Mutating a minibinder against an HTH merR-type domain-containing protein

The target was an HTH merR-type domain-containing protein from Lacticaseibacillus nasuensis, possibly just one domain of it.

Target sequence: MDRRFTEKLQDLDLSMGIGETSRVTGASQAQIRYWEKKGIITSFRREDGGNKRFNLNNVATIIFVQTMVEEGYTLAKAAALARQRLAQHDVIKHFIRERLQEYDETGTGVRANLGPLANDPGYDVVATIGEHVTIEKVKRAQEKG

Starting minibinder: MARFSRLFKVVLEYMLANPELRKIFNDPESLRLAEEAARIDDPEERLDLVTELAMRNKPFFMLMVDFIPPFPDIFGRNKPRVLRKRAAR

Here is the predicted structure of the unmutated complex.
């Protein structure tokens, strides 16, 4: 799978309206509107117009905030934790998008090629991901065209 | 867990109904896993099927990475059950 295919996936409109967001999360539409007003989530509208849309990050954030509030956190604390986790997630996304070149199912999990070492570019970093994760430096068998 | 399982059900139903997104399931086993995960009622079994799908299908894995923040409810301290089951072989 190459980088261009992954970039095309990012252009796909994986979103839902407020009604479906409410059904999935269990949050009322009024709660969702209130949390948007507070800046906890940010909806959008498609270019062709229509009602507000919520992407999957919005929906996951609503689920997180609702869970934390149910466990006794204030909304302000739940929102702050959600922002921290979204920022951490952005870092993880950037790493995976930049480095994940090969990804193959094995009998026990996944083998992932994470690309070249900066200071030893003839070698790749390869992770074997099963119940445990191991990482190896693997010499690249490269043919020049 | 039950809320994230429900999220995956809705996501998979949407992907299966949309011709452009359905193409992501580009082999028979990926399509079978997606359809079963969308159909099954048990939230834990659905998450197991989603994990198997993500292991098999890189495009679906990348969607999970892009959109599912590492919140405790779904990614707590526990290893995915499917990875443990496979390792026991």
């Amino acid at each position: 799978m190459d980088r261009r295919f992954t970039e095309k996936l990012q252009d796909l409109d994986l979103s839902m309206g407020i009604g479906e967001t409410s059904r999935v999360t269990g949050a009322s539409q009024a709660q969702i509107r209130y949390w948007e007003k507070k800046g906890i989530i940010t909806s959008f509208r498609r270019e062709d117009g229509g009602n507000k849309r919520f992407n999957l990050n919005n929906v996951a954030t609503i689920i997180f905030v609702q869970t934390m509030v149910e466990e006794g956190y204030t909304l302000a604390k739940a929102a702050a934790l959600a922002r921290q986790r979204l920022a951490q997630h952005d870092v993880i996304k950037h790493f995976i998008r930049e480095r994940l070149q090969e990804y193959d199912e094995t009998g026990t999990g996944v083998r992932a090629n994470l690309g070249p070492l900066a200071n030893d570019p003839g070698y790749d970093v390869v992770a074997t991901i099963g119940e445990h994760v191991t990482i190896e430096k693997v010499k690249r068998a490269q043919e020049k065209g | 867990m039950a809320r994230f399982s429900r999220l995956f059900k809705v996501v998979l139903e949407y992907m299966l109904a949309n011709p452009e997104l359905r193409k992501i399931f580009n082999d028979p086993e990926s399509l079978r896993l997606a359809e079963e995960a969308a159909r099954i009622d048990d939230p834990e079994e659905r998450l197991d099927l989603v994990t198997e799908l993500a292991m098999r299908n890189k495009p679906f894995f990348m969607l999970m990475v892009d959109f599912i923040p590492p919140f405790p409810d779904i990614f707590g301290r526990n290893k995915p059950r499917v990875l443990r089951k496979r390792a026991a072989r």

All structures and binding effects here were predicted by computer, and none was measured in an experiment.

F61R was predicted to destabilize the complex with the target. In the binder's fifth helix, Phe61 had rested against the target's Leu100 and Tyr103. Arginine reached only Tyr103, and the binder's Ala54 and Lys58 lost hydrogen bonds to that stretch. This greasy patch probably suited a ring better than a charge, and Phe61 stayed.

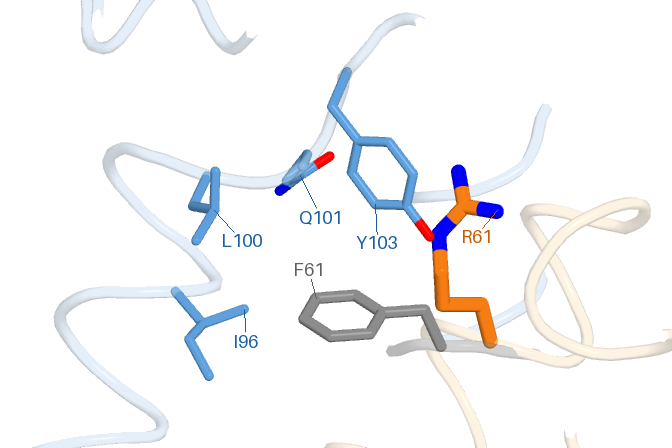
F61R beside the target's Leu100 and Tyr103, with the old side chain gray, the new one orange and target residues blue. Here and below, any dashes link polar atoms that lie close in one sampled model; only those that persist from model to model count as bonds in the text.

When R56H and F67N went into the binder, predicted affinity rose. In helix 4, Arg56 had formed a salt bridge with the target's Glu105, whereas histidine lay against it and made a hydrogen bond. In helix 5, Asn67 kept phenylalanine's contact with the target's Leu56 and added a backbone-to-backbone hydrogen bond with Asn57. Either mutation could have been responsible, and both were carried forward in what was now the best design so far.

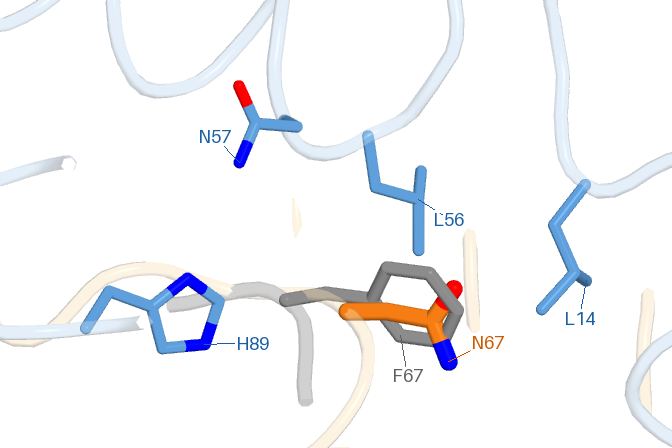
F67N with the target's Leu56 and Asn57.

R6L with V10D greatly weakened predicted binding. Both sat in helix 1, facing the target's Val24. Arg6 had hydrogen-bonded to that residue's backbone, which a leucine side chain cannot do, and Leu6 found no lasting contact. Asp10 still touched Val24, but set a charge against a nonpolar side chain. Either could have hurt, and neither was kept.

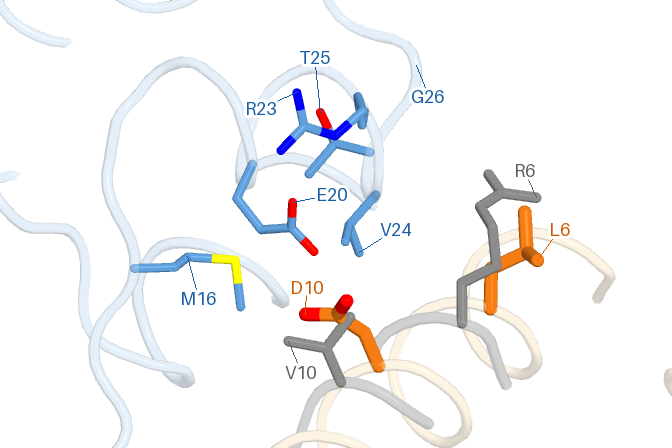
R6L and V10D around the target's Val24.

Carrying P70D, the modelled complex appeared more stable than that of the best design so far. Pro70, in helix 6, had leaned on the target's His89 and Ile92. Aspartate instead formed a salt bridge with the target's Arg85, while the binder's Phe71 let go of Ala60, Thr61 and Phe64. The charge pair apparently outweighed the lost packing, and later mutants were built on this one.

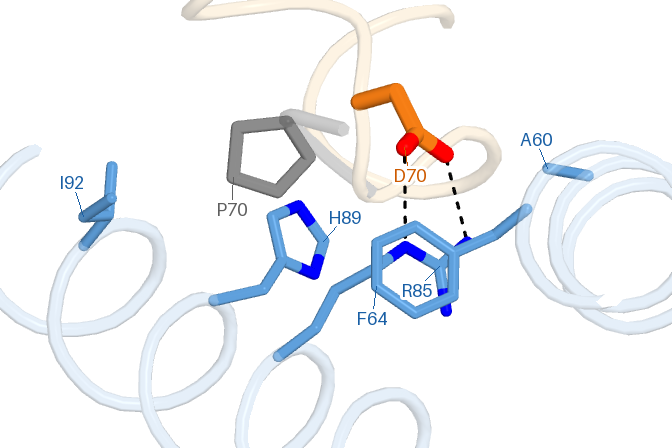
P70D near the target's Arg85, His89 and Ile92.

The H56K mutant was dropped, as it was predicted to bind far worse. Lysine stayed against the target's Glu105 and replaced histidine's hydrogen bond with a salt bridge. That looked reasonable, and the contacts did not explain the loss. A compact ring may have fitted here better than a long, flexible cation such as lysine or the original arginine.

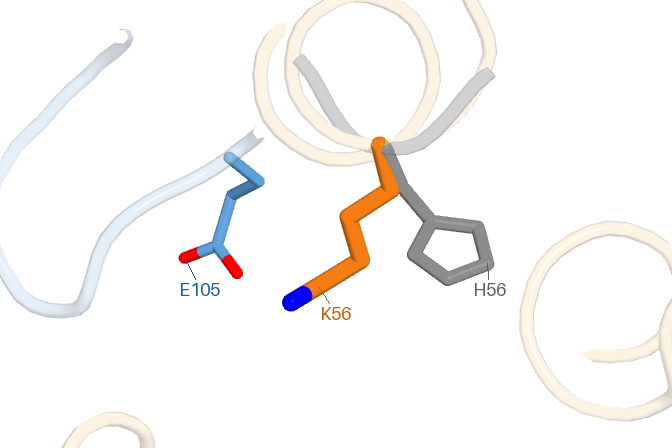
H56K beside the target's Glu105.

Together, F4L and L21D destabilized the predicted complex. In helix 1, Phe4 had covered the target's Ala60 and Ile63, but the smaller leucine reached only Ile63. In helix 2, Asp21 still met the target's Leu12, putting a charge where two leucines had touched. Both plausibly cost hydrophobic contact, and the pair was set aside.

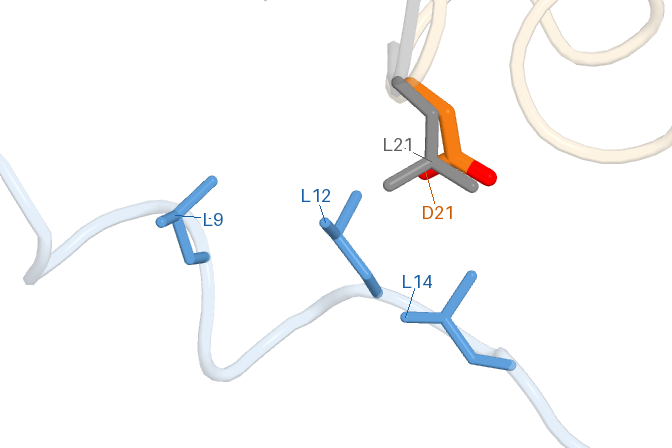
L21D among the target's Leu9, Leu12 and Leu14.

With Y14R in the binder, predicted affinity held about level. Tyr14, in helix 1, had only grazed the target's Asp13 and Leu14. Arginine gained a salt bridge with Glu20 and a hydrogen bond to the Ser15 backbone, but came close to the target's like-charged Arg53, and some hydrophobic contacts shifted. Gains and costs may have cancelled, so tyrosine remained.

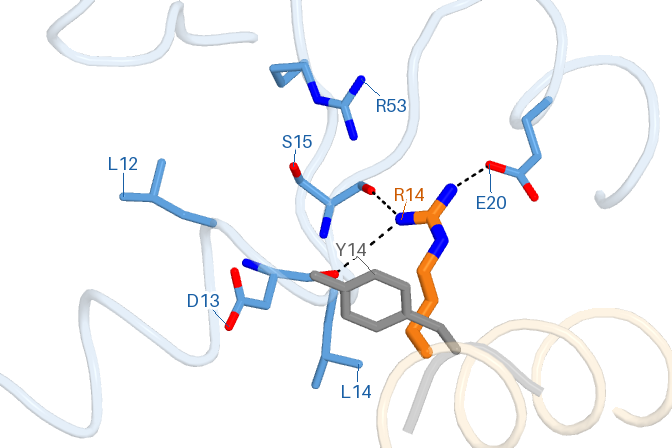
Y14R with the target's Ser15, Glu20 and Arg53.

R6E with I68F sharply weakened binding in the model. Glu6 touched the target's Val24 but lacked arginine's hydrogen bond to its backbone. At loop position 68, phenylalanine kept isoleucine's contact with the target's Leu56, reached Ala60 and added a backbone hydrogen bond to His89. The mutant was discarded. As with R6L, losing the Arg6 bond was a suspect, but a second mutation clouded the matter.

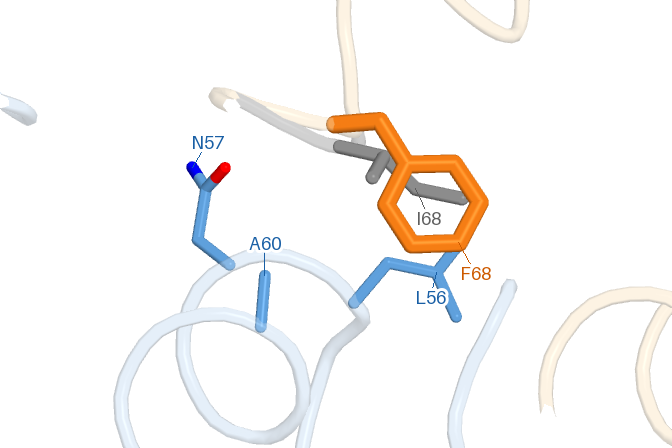
I68F next to the target's Leu56, Asn57 and Ala60.

With R3M and F4Y, the computed complex looked much less stable than that of the best design so far. Arg3, in helix 1, had made a salt bridge with the target's Glu70 and hydrogen bonds to Gln66 and the Thr25 backbone. Methionine offered only nonpolar contact with Ile63 and Thr67. Tyr4 lost phenylalanine's hold on Ala60 and Ile63, perhaps because its hydroxyl suited that surface poorly. Both original residues stayed.

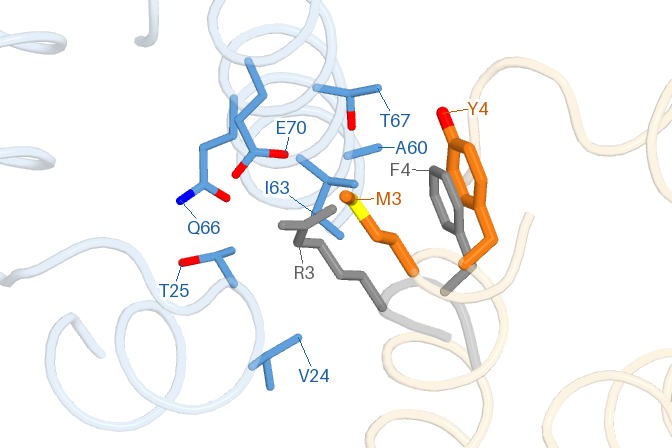
R3M and F4Y with the target's Thr25, Ala60, Ile63, Gln66 and Glu70.

The N18D mutant brought no real gain or loss in predicted binding. Asn18, in a binder loop, had merely brushed the target's Leu12, and aspartate made no persistent contact. There was probably little at stake on this fringe, and the mutation was not adopted.

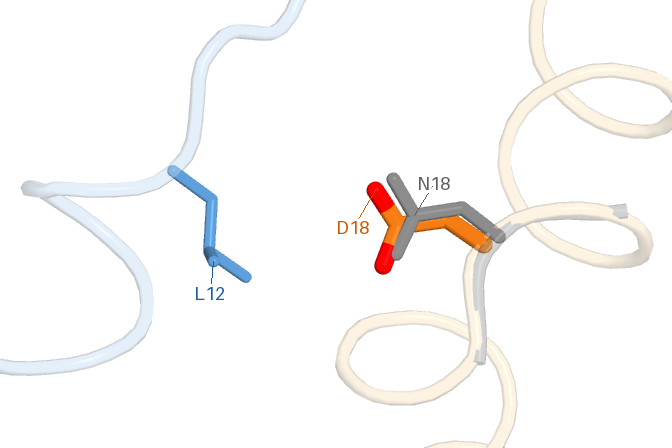
N18D near the target's Leu12.

D66Q was computed to destabilize the complex severely. From helix 5, Asp66 had made a salt bridge with the target's Arg97 and a hydrogen bond to Gln10. Neutral glutamine lost both, instead touching Ile96 and bonding to His89 through its own backbone. This single mutation suggested that the short, charged side chain mattered, and Asp66 was retained.

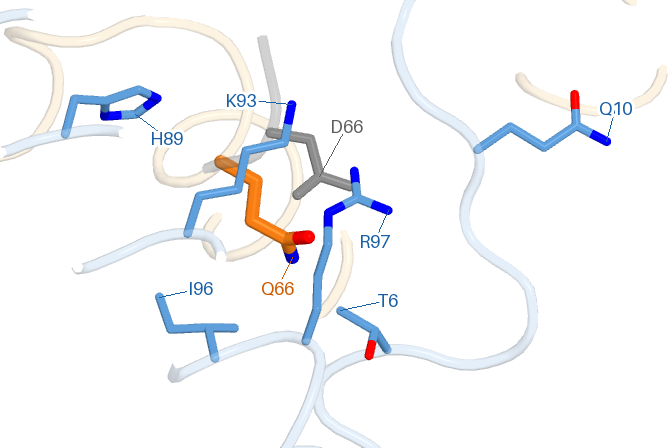
D66Q with the target's Gln10, His89, Ile96 and Arg97.

When N67I was introduced, predicted affinity fell steeply. Isoleucine still touched the target's Leu56, but the backbone hydrogen bond with Asn57 vanished, and the binder's Ile68 came off Leu56. The original phenylalanine had lacked that bond too, so asparagine may have favored a backbone shape that allowed it. Asn67 stayed.

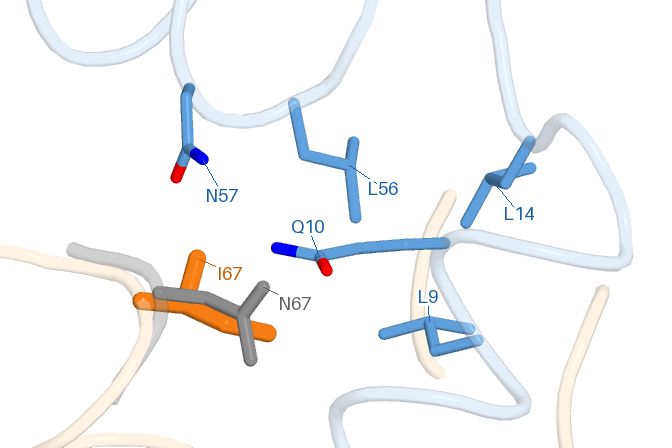
N67I beside the target's Leu56 and Asn57.

A54W with P69Q strongly weakened predicted binding. In helix 4, Trp54 preserved alanine's backbone hydrogen bond to the target's Tyr103. In the loop after helix 5, Gln69 kept proline's contacts with the target's Leu86 and His89 and added hydrogen bonds to Asn57, Thr61 and His89. The contacts gave no clear reason, though tryptophan's bulk or the loss of proline's rigidity might have contributed. Neither was kept.

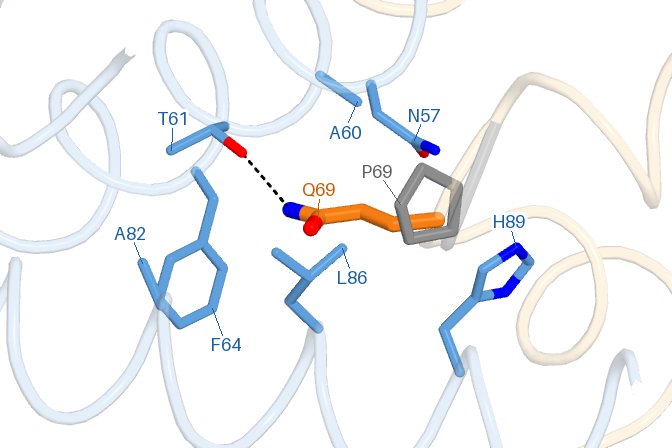
P69Q among the target's Asn57, Thr61, Leu86 and His89.

Carrying P72D, the modelled complex appeared far less stable than that of the best design so far. Pro72, in helix 6, had just skimmed the target's Ile92, and aspartate only skimmed Ile92 and His89. Such faint contacts explained little, though a charge without a salt bridge may have been unwelcome beside isoleucine. Proline remained.

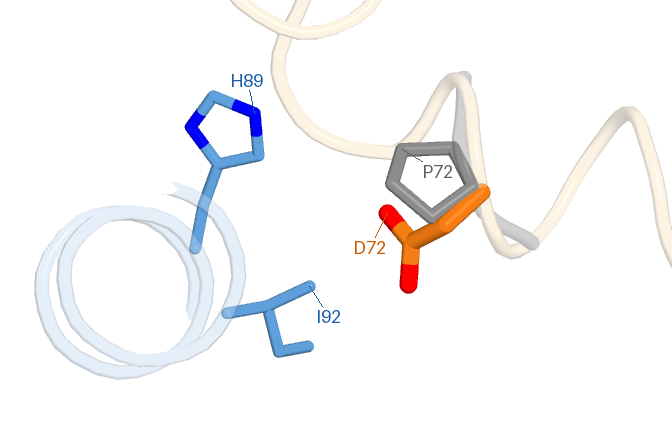
P72D near the target's His89 and Ile92.

The mutant with N18H and P72W was predicted to bind about as well as the best design so far. His18 lost asparagine's faint touch on the target's Leu12. Trp72 settled against the target's Ile92 and Ile96, while the binder's Val65 lost Ile96, so packing may simply have been traded. Position 72 thus seemed to tolerate a large ring better than an acid. The pair was not adopted.

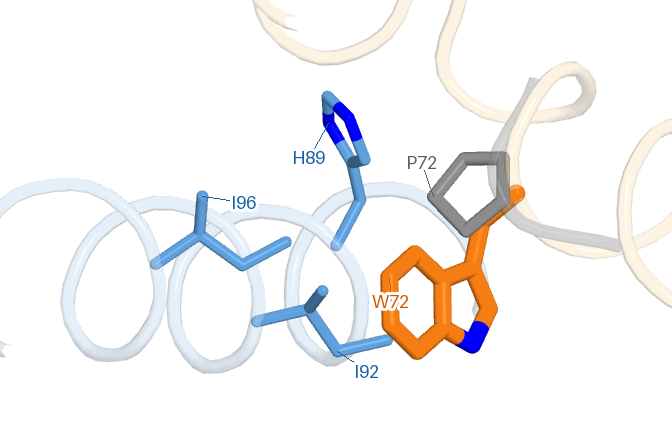
P72W with the target's His89, Ile92 and Ile96.

P59T greatly destabilized the predicted complex. Pro59, in helix 5, had no lasting target contact by then, and threonine only grazed the target's Phe5 and Leu9. Yet the binder shifted, and its distant Arg3 left the target's Thr25 and Glu70 and ended up near the like-charged Arg85. Proline, which stayed, may have held the binder in the right shape.

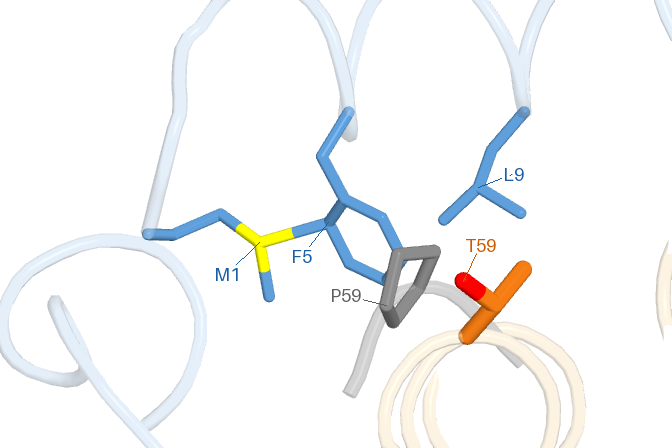
P59T near the target's Met1, Phe5 and Leu9.

With A54E and D70N in the binder, predicted affinity dropped sharply. Glu54 lost alanine's backbone hydrogen bond to the target's Tyr103. Asn70, similar to aspartate in shape but uncharged, gave up the salt bridge and only brushed the target's Arg85 and His89. That fitted the lesson of P70D, although either mutation could have caused the drop. Both were discarded.

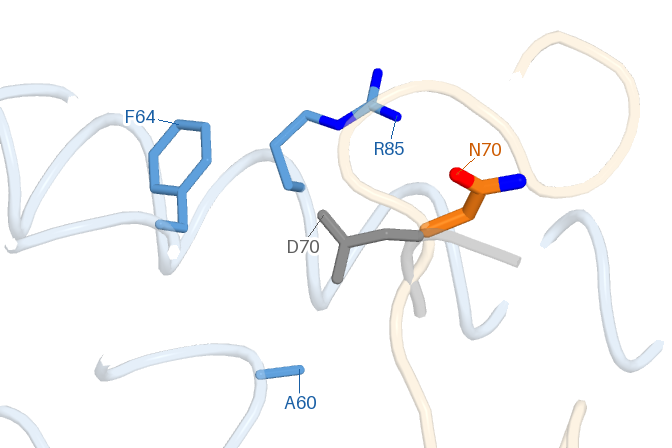
D70N with the target's Ala60, Phe64 and Arg85.

M55L with R86E weakened predicted binding. In helix 4, Met55 had nestled against the target's Gly109 and Val110, whereas the shorter, branched leucine made only glancing contacts, and the binder's His56 stopped lying against Glu105. Position 86, in helix 7, had no stable target contact with either residue. Poorer packing at 55 seemed the likelier cause, though it was not isolated, and neither mutation was kept.

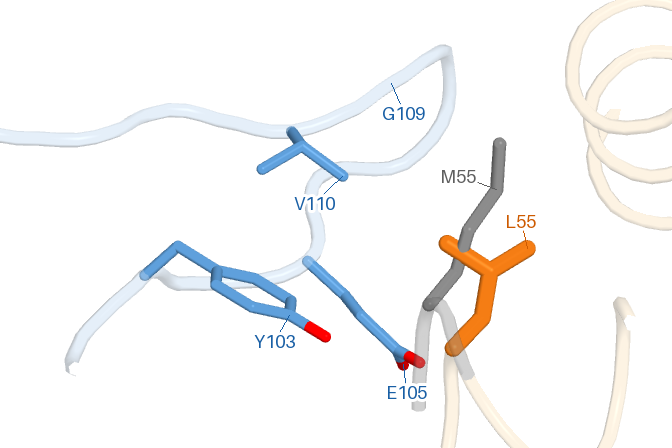
M55L among the target's Tyr103, Glu105, Gly109 and Val110.

The best design overall carried R56H, F67N and P70D. It was predicted to bind far better than the starting design, and its interface was modelled with confidence.

Final sequence: MARFSRLFKVVLEYMLANPELRKIFNDPESLRLAEEAARIDDPEERLDLVTELAMHNKPFFMLMVDNIPDFPDIFGRNKPRVLRKRAAR

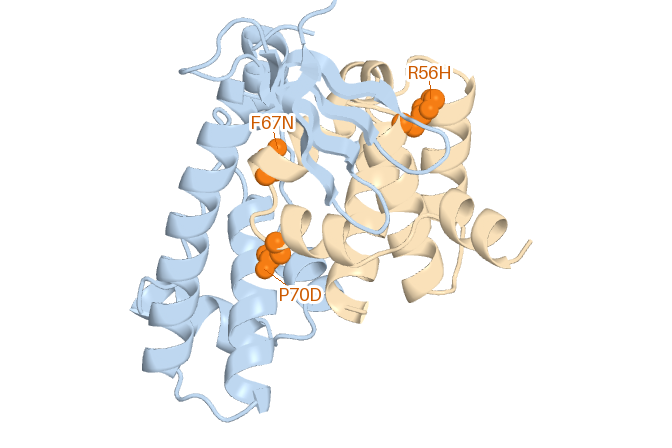
The whole final complex, with the target pale blue, the binder pale orange and side chains that differ from the start as orange spheres.

So what did this target want? The predictions favored acids at binder positions 66 and 70, facing the target's Arg97 and Arg85, histidine at 56 against Glu105, and asparagine at 67 beside Asn57. They favored Phe61 over the target's Leu100 and Tyr103, and proline at 59, apparently for shape. Less certainly, since these were changed only in pairs, they favored Arg3 and Arg6 as polar anchors, a small residue at 54, proline at 69, and nonpolar side chains at 4, 10, 21 and 55. Positions 14 and 18 looked tolerant. The predictions argued against neutralizing the acids, placing charges on hydrophobic patches or an acid at 72, and assuming that an extra salt bridge or hydrogen bond would always help.